Designing a minibinder for ribosomal protein bL25

The target is large ribosomal subunit protein bL25 from Microbacteriaceae: MGEKTSRAGRPSVASTTEPSNNIVAEVRENFGKGFARRLRATGKIPAVLYGHGTDPQHLALPGHETSLLLRKANAMLELDIAGKSQLALVKDVQKDPVRQIIEHIDLVVIRKGEKVQVDVSVHVTGEAAPGTALEQEAHSLLVEAPAISIPENLSVSVEGLEAITHLYASQIELPEGVLLVSDPETLVVSVVVPTVAPEPEETEAPAAAAAPAAEAAE

The starting binder has 68 residues: GSSDLERFRREFEKAKDENPYALEALLRRYRGFMTEDGYGDFSKEERKEFDRLFNKAYEYLEELRRRQ

Predicted complex (target, then binder):
Amino acid sequence: MGEKTSRAGRPSVASTTEPSNNIVAEVRENFGKGFARRLRATGKIPAVLYGHGTDPQHLALPGHETSLLLRKANAMLELDIAGKSQLALVKDVQKDPVRQIIEHIDLVVIRKGEKVQVDVSVHVTGEAAPGTALEQEAHSLLVEAPAISIPENLSVSVEGLEAITHLYASQIELPEGVLLVSDPETLVVSVVVPTVAPEPEETEAPAAAAAPAAEAAE
Amino acid sequence: GSSDLERFRREFEKAKDENPYALEALLRRYRGFMTEDGYGDFSKEERKEFDRLFNKAYEYLEELRRRQ
């Protein structure tokens, strides 16, 4: 019997346990004003699936299970549609900003092993030199990534950078397998010296809300 | 409504000859018409045609991106 490498080699298993992205989807056959509202009332989310030359399908997704998976941008779902598995990328999520409920989801057909072009958020990390300000010109970049490993965001560090520094899309560190599609010369963030001293951002509450005024008023 | 469908059709034909960014902007403007209760009072026939055109525009955009 060979070496017992399983004991020493477990770090890959211990490092990640990805949640299931399997969702049972029902095909919707009733459309029109009010049907989608009634569907949401039963705890489901209306969705549409399109792409790869297929006729669009209007689906109903389980609301709670789906919403948990949609906490990540560019989520990948494995849909069970009438017993058939279909890989789909979440292309857009329409939310009611007041009630914070998901109103509709756009899904795009993905074939296994395919690379897709997606917009990925750019997050600036670190703190630039004292006395500087950041001007972020690009908040997302279009990249080509494997459908199964789309990054949630791209990071660009401004740690310790001094004024008059420009960071371009070509300088963003990309995860393995991810290629930049946006123009490499796209300006992402600049470290600058503020040209106008910022106004105090204080509220007037301490002076206006003083307790003596409240007691005198009534 | 049928005027929204014809407008989308016309804008797609124009954007087809411009660039991928024009097509992407078009799809973003009209994505809300994929839902029945937020946008557009499409009949069943109009819904089917809009869905077909929207999907065609998406496929054309993806083809243009591959050529770059």

The target site spans strands carrying Val48, Tyr50, His58, Asp92, Gln94, His104 and Asp106, along with loops around Phe31 and Pro56. None of these binders has been made or tested, so all structures and binding effects are predictions. Each variant builds on the current lead, initially the starting binder, which cannot be reliably placed on the target.

1. How would binding shift if the binder took on N55D in helix 3, where Asn55 has no reliably known partners? It would likely weaken, so the swap is dropped. The placement stays uncertain, leaving no contacts to explain why.

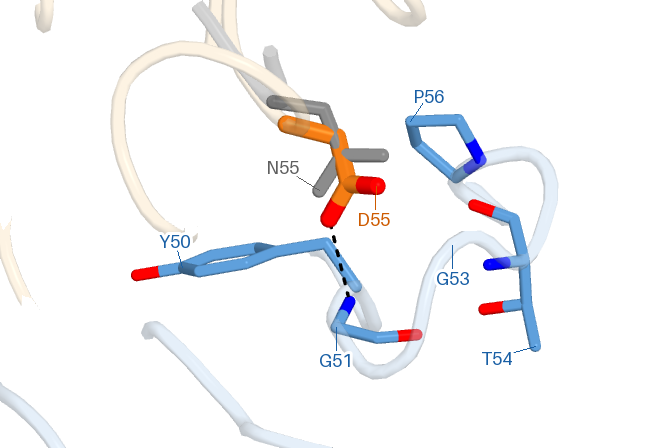
N55D, with the old side chain gray, the new one orange, and target Tyr50, Gly51, Gly53, Thr54 and Pro56 blue. The close-ups each come from a single predicted structure, whose polar contacts are dashed; the text follows the consensus of the predictions, so the two can differ.

2. Should F54M be avoided, at a neighboring position whose contacts are equally uncertain? Not necessarily: predicted binding is about the same, and the current lead stands. The flexible methionine finds no lasting partner on the target.

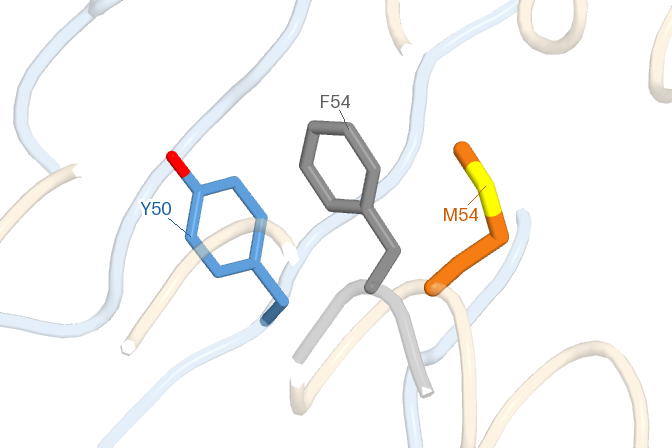
F54M beside target Tyr50.

3. Would E59Q, which neutralizes a helix 3 glutamate with no established contacts, disrupt binding? No, modelled binding looks undisturbed, though the swap is not kept. Gln59 only grazes target His52 and Gly53, probably too lightly to matter.

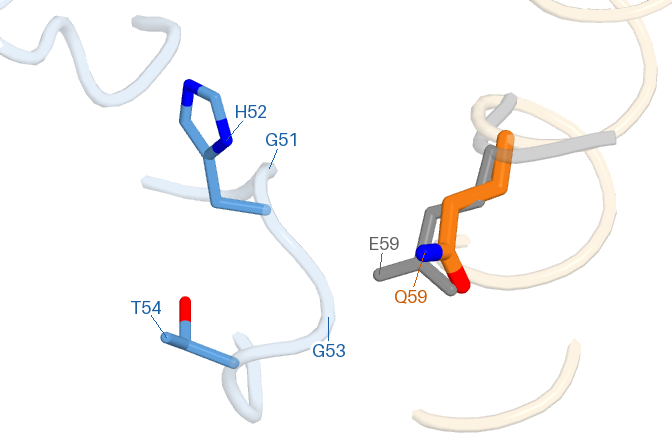
E59Q with target Gly51, His52, Gly53 and Thr54.

4. How would binding respond to F54W, another replacement for the unplaced Phe54? It would probably strengthen, and this variant becomes the current lead. Trp54 rests against target Tyr50. Its broad ring plausibly offers a packing surface that neither phenylalanine nor methionine supplies.

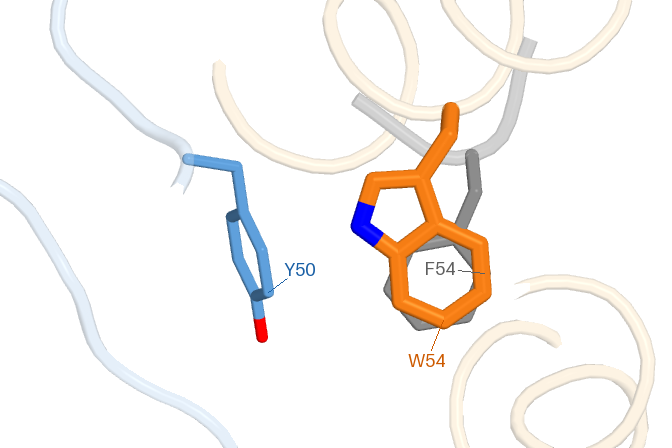
F54W beside target Tyr50.

5. Should the combination of T35R, D37E and N55G be avoided? Thr35 in helix 2 lies against target His104, and Asp37 in the following loop brushes target Gly32, Lys33 and Gly34. Asn55 meets target Pro56 and hydrogen-bonds to the backbone of target Thr54. The answer is no: predicted binding improves, and all three carry forward.

The binder repositions, with Arg35 forming salt bridges to target Asp92 and Asp106, and Glu37 hydrogen-bonding to the backbone of target Lys33. Gly55 keeps only faint contact, while Trp54 reaches target Pro56. Charge pairing may help, but no swap can be credited individually.

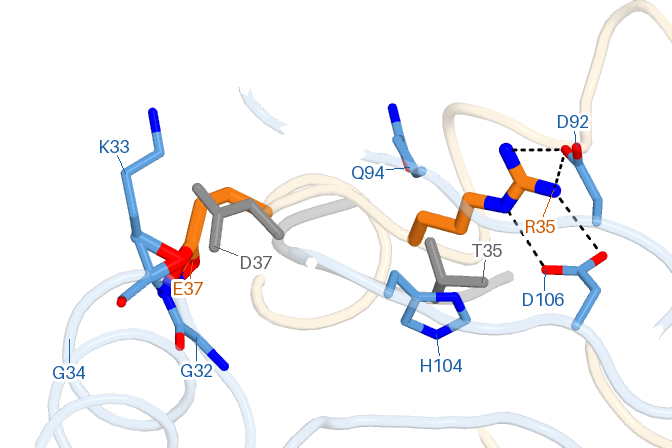
T35R and D37E with target residues including Gly32, Lys33, Asp92, His104 and Asp106.

6. Would Y58R disrupt binding, given that Tyr58 in helix 3 sits against target Tyr50 and Gly51? Yes, predicted binding falls sharply, and the current lead stays. Arg58 packs against and hydrogen-bonds to target Tyr50 and pairs with target Asp106. However, the binder moves, Arg35 loses both salt bridges, and Met34 leaves target Pro56. The two arginines may be competing for one acidic patch.

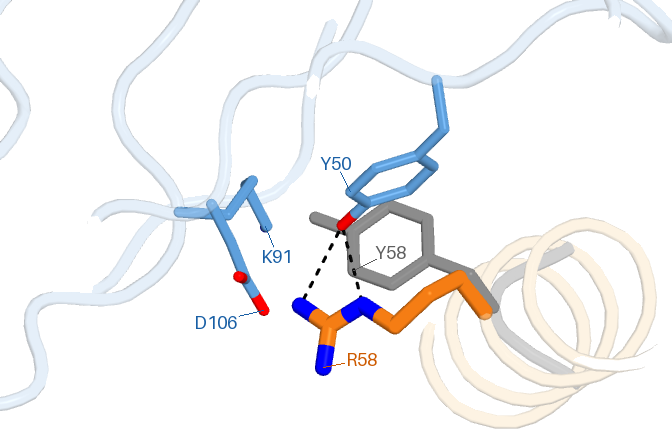
Y58R with target Tyr50, Lys91 and Asp106, the old binder overlaid on the new pose.

7. How would binding shift with E36D, E37D and Y58R together? Glu36 in helix 2 has no stable partner, Glu37 touches target Gly32 and Lys33, and Tyr58 touches target Tyr50 and Gly51. Binding would probably strengthen, making this the current lead.

In a shifted pose, the restored Asp37 forms a salt bridge with target Arg28 and hydrogen-bonds to the target backbone at Gly32 and Ala36. Binder Arg31 gains hydrogen bonds with target Val93 and Gln94. Arg58 makes the same contacts as it does alone, and Arg35 again loses its bridges, so the difference lies with the two acidic swaps. The shorter Asp37 fitting the target loop is the likelier reason, since Asp36 has no steady contact, but the two are not tested separately.

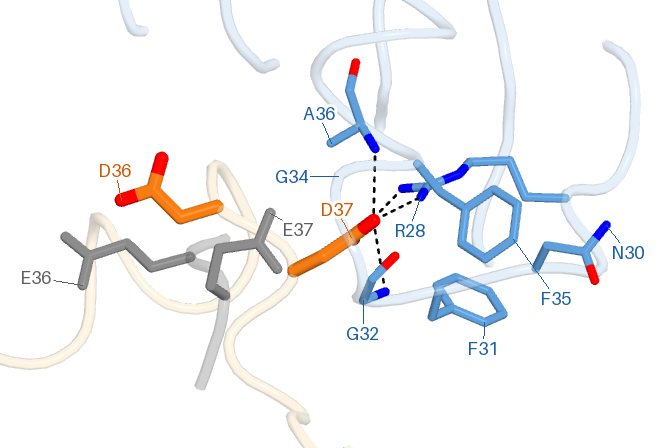
E37D and E36D with target residues including Arg28, Phe31, Gly32 and Ala36.

8. Should M34L, G40E and L61Y be avoided as a set? Met34 in helix 2 nestles against target Val48, His58 and His104, while loop residue Gly40 and Leu61 in helix 3 have no regular partners. The predictions say yes: binding drops steeply, and none is kept.

Leu34 now meets target Val48, Tyr50 and Pro56, Glu40 touches target Lys33, and Tyr61 hydrogen-bonds to target Gln117. The binder shifts, gaining salt bridges through Arg31 and Arg35 but losing Arg31's hold on target Val93 and Gln94. This variant alone cannot show which swap is responsible.

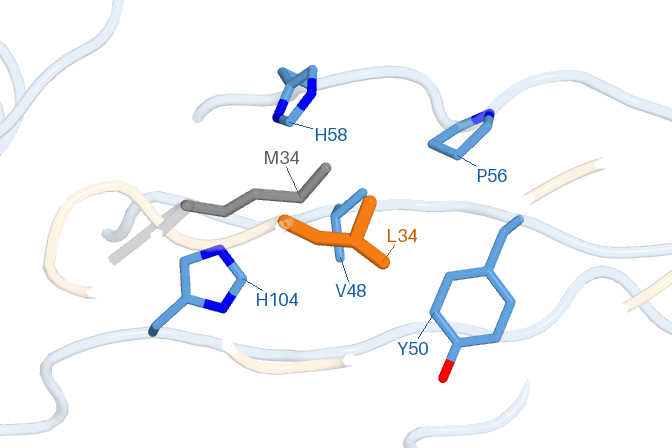
M34L with target Val48, Tyr50, Pro56, His58 and His104.

9. Would E62A disrupt binding, where Glu62 in helix 3 forms a salt bridge with target Lys91? Yes, computed binding is much weaker, so glutamate stays. Ala62 offers only a hydrogen bond from its backbone to target Gln117. Losing the side chain's charge and reach probably accounts for the drop.

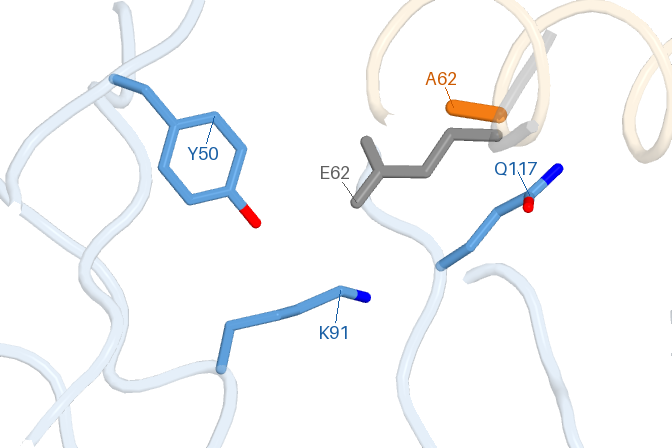
E62A with target Tyr50, Lys91 and Gln117.

10. How would binding change with G40E alone, at a loop glycine with no steady target contact? It would likely weaken greatly, and the swap is set aside. The binder can no longer be placed with confidence. Glycine may permit a backbone turn that glutamate resists, though no contacts confirm this.

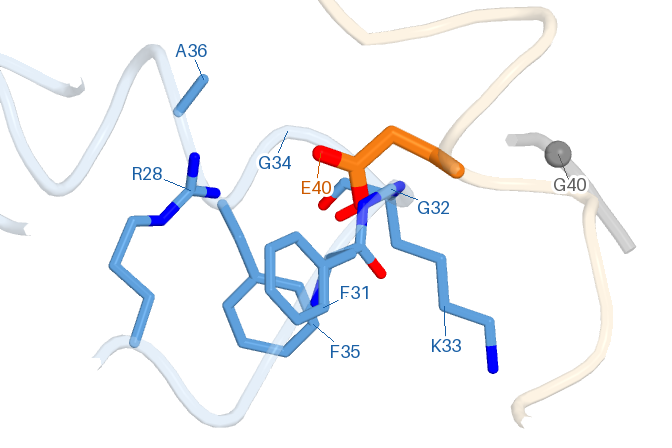
G40E overlaid on the earlier design's pose, with target residues including Arg28, Phe31 and Lys33.

11. Should M34L be avoided on its own, with Met34 lying against target Val48, His58 and His104? Yes, predicted binding drops heavily, and methionine remains. Leu34 trades both target histidines for Tyr50 and Pro56. As the binder moves, Asp36 pairs with target Arg28, and Arg31 leaves target Val93 and Gln94 for Asp106. Branched leucine may fit poorly where slender methionine reaches.

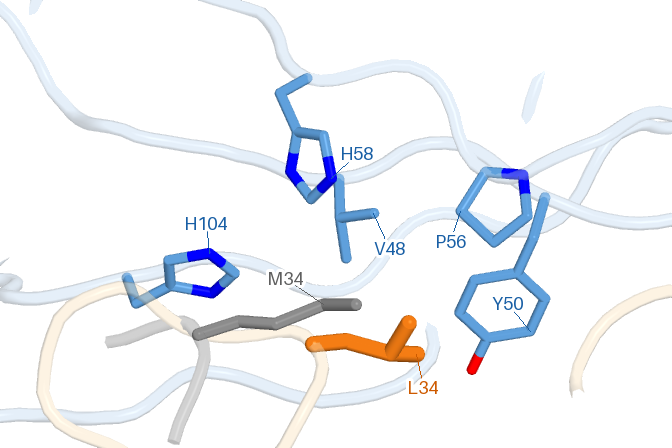
M34L among target Val48, Tyr50, Pro56, His58 and His104.

12. Would Y39T disrupt binding, where loop residue Tyr39 leans on target Phe31 and hydrogen-bonds to target His58? Yes, a large loss is predicted, so tyrosine stays. Thr39 holds no lasting contact, and binder Met34 slips off target His58. Threonine keeps a hydroxyl but presumably lacks the ring and length to serve both partners.

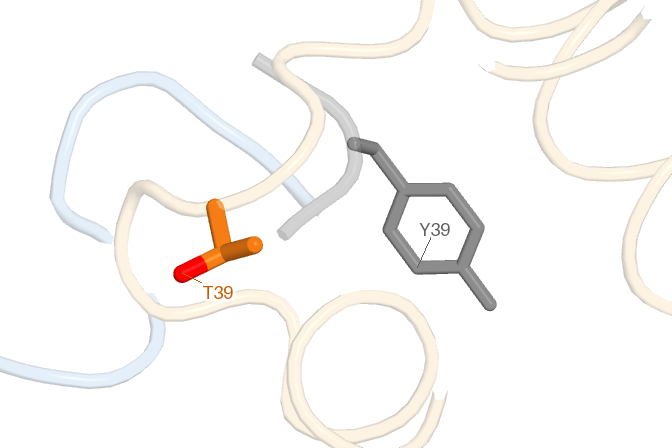
Y39T with the old binder overlaid on the new pose and no target residue near enough to draw.

13. How would binding shift if the binder took on Y60R, where Tyr60 in helix 3 has no consistent target contact? It would probably strengthen, and the variant becomes the current lead. Arg60 also lacks a steady partner, but binder Glu62 and Arg65 now settle against target Gln117. The effect appears indirect, and the contacts do not reveal its cause.

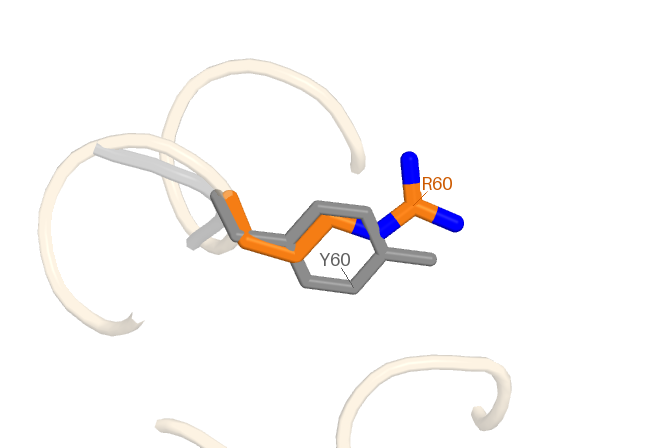
Y60R, with no target residue close enough to show.

14. Should M34L be avoided in this background, where Met34 still touches target Val48, His58 and His104? Yes, modelled binding drops, and the swap is left out. Leu34 again exchanges the target histidines for Tyr50 and Pro56, and the pose changes. Binder Arg35 and Asp36 gain salt bridges, which apparently cannot offset the altered packing and Arg31's loss of target Gln94.

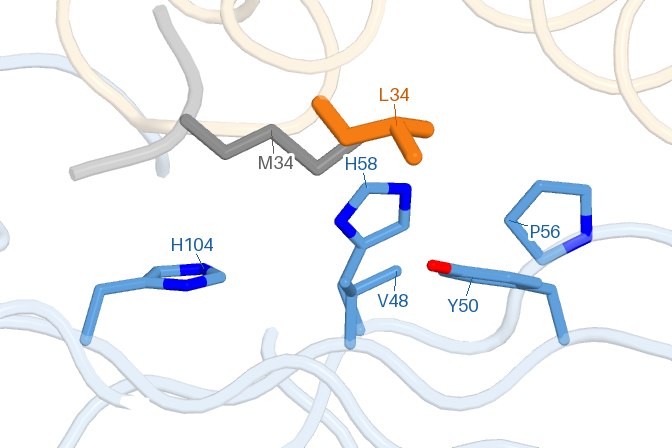
M34L near target Val48, Tyr50, Pro56, His58 and His104.

15. Would Y39T disrupt binding now that Tyr39 rests on target Phe31 and His58 while hydrogen-bonding to the latter? Yes, predicted binding is far weaker, and the current lead holds. Thr39 finds no stable partner, and binder Met34 loses target His58 and His104, suggesting that tyrosine also helps seat the methionine.

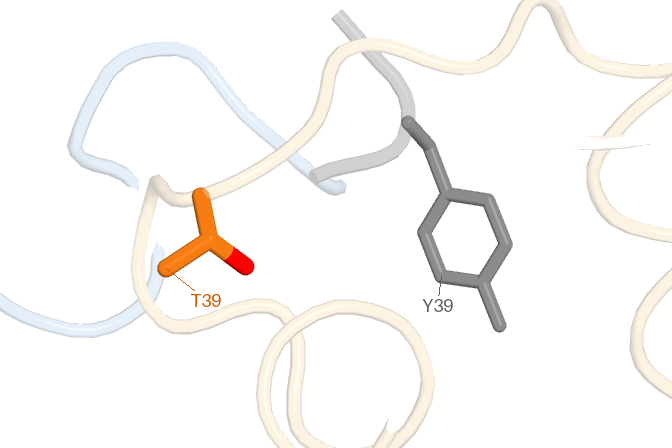
Y39T, the old binder superimposed on the new pose, with no target residue within drawing range.

The best design is variant 13, carrying T35R, E36D, F54W, N55G, Y58R and Y60R. It has a confidently modelled interface and is predicted to bind far better than the start: GSSDLERFRREFEKAKDENPYALEALLRRYRGFMRDDGYGDFSKEERKEFDRLWGKARERLEELRRRQ

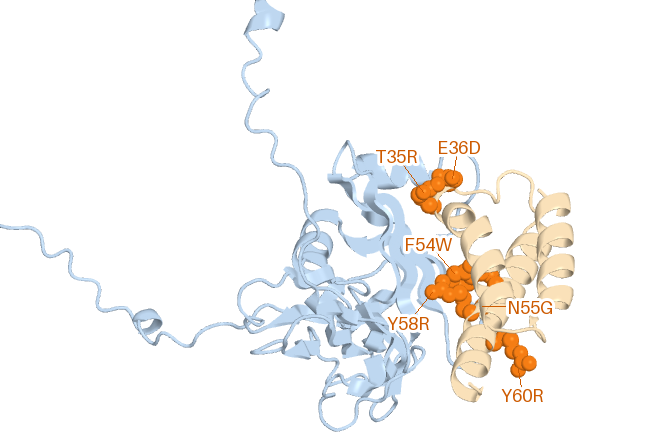
The final complex, with the target pale blue, the binder pale orange and side chains that differ from the start as orange spheres.

Against this target, the predictions favor a packed center ringed by polar contacts. That means flexible methionine at binder position 34 against target Val48, His58 and His104, tyrosine at 39 spanning target Phe31 and His58, and a large aromatic at 54 against target Val48 and Tyr50.

Around that center, they favor a short acid at binder position 37 for target Arg28 and the nearby backbone, and glutamate over alanine at 62, which finishes against target Gln117 rather than Lys91. Binder Arg31 pairs with target Asp92, and Arg35 lies along target Gln94, Glu103 and His104. Arg58 joins target Tyr50 and Asp106, but is favored only alongside the binder's Asp36 and Asp37. Away from direct contact, glycine at 40 and arginine at 60 are preferred.

The predictions argue against leucine at 34, threonine at 39, glutamate at 40 and, at least in the starting binder, aspartate at 55. They also caution against judging a swap by its new salt bridges, since these can come with a shift that costs contacts elsewhere.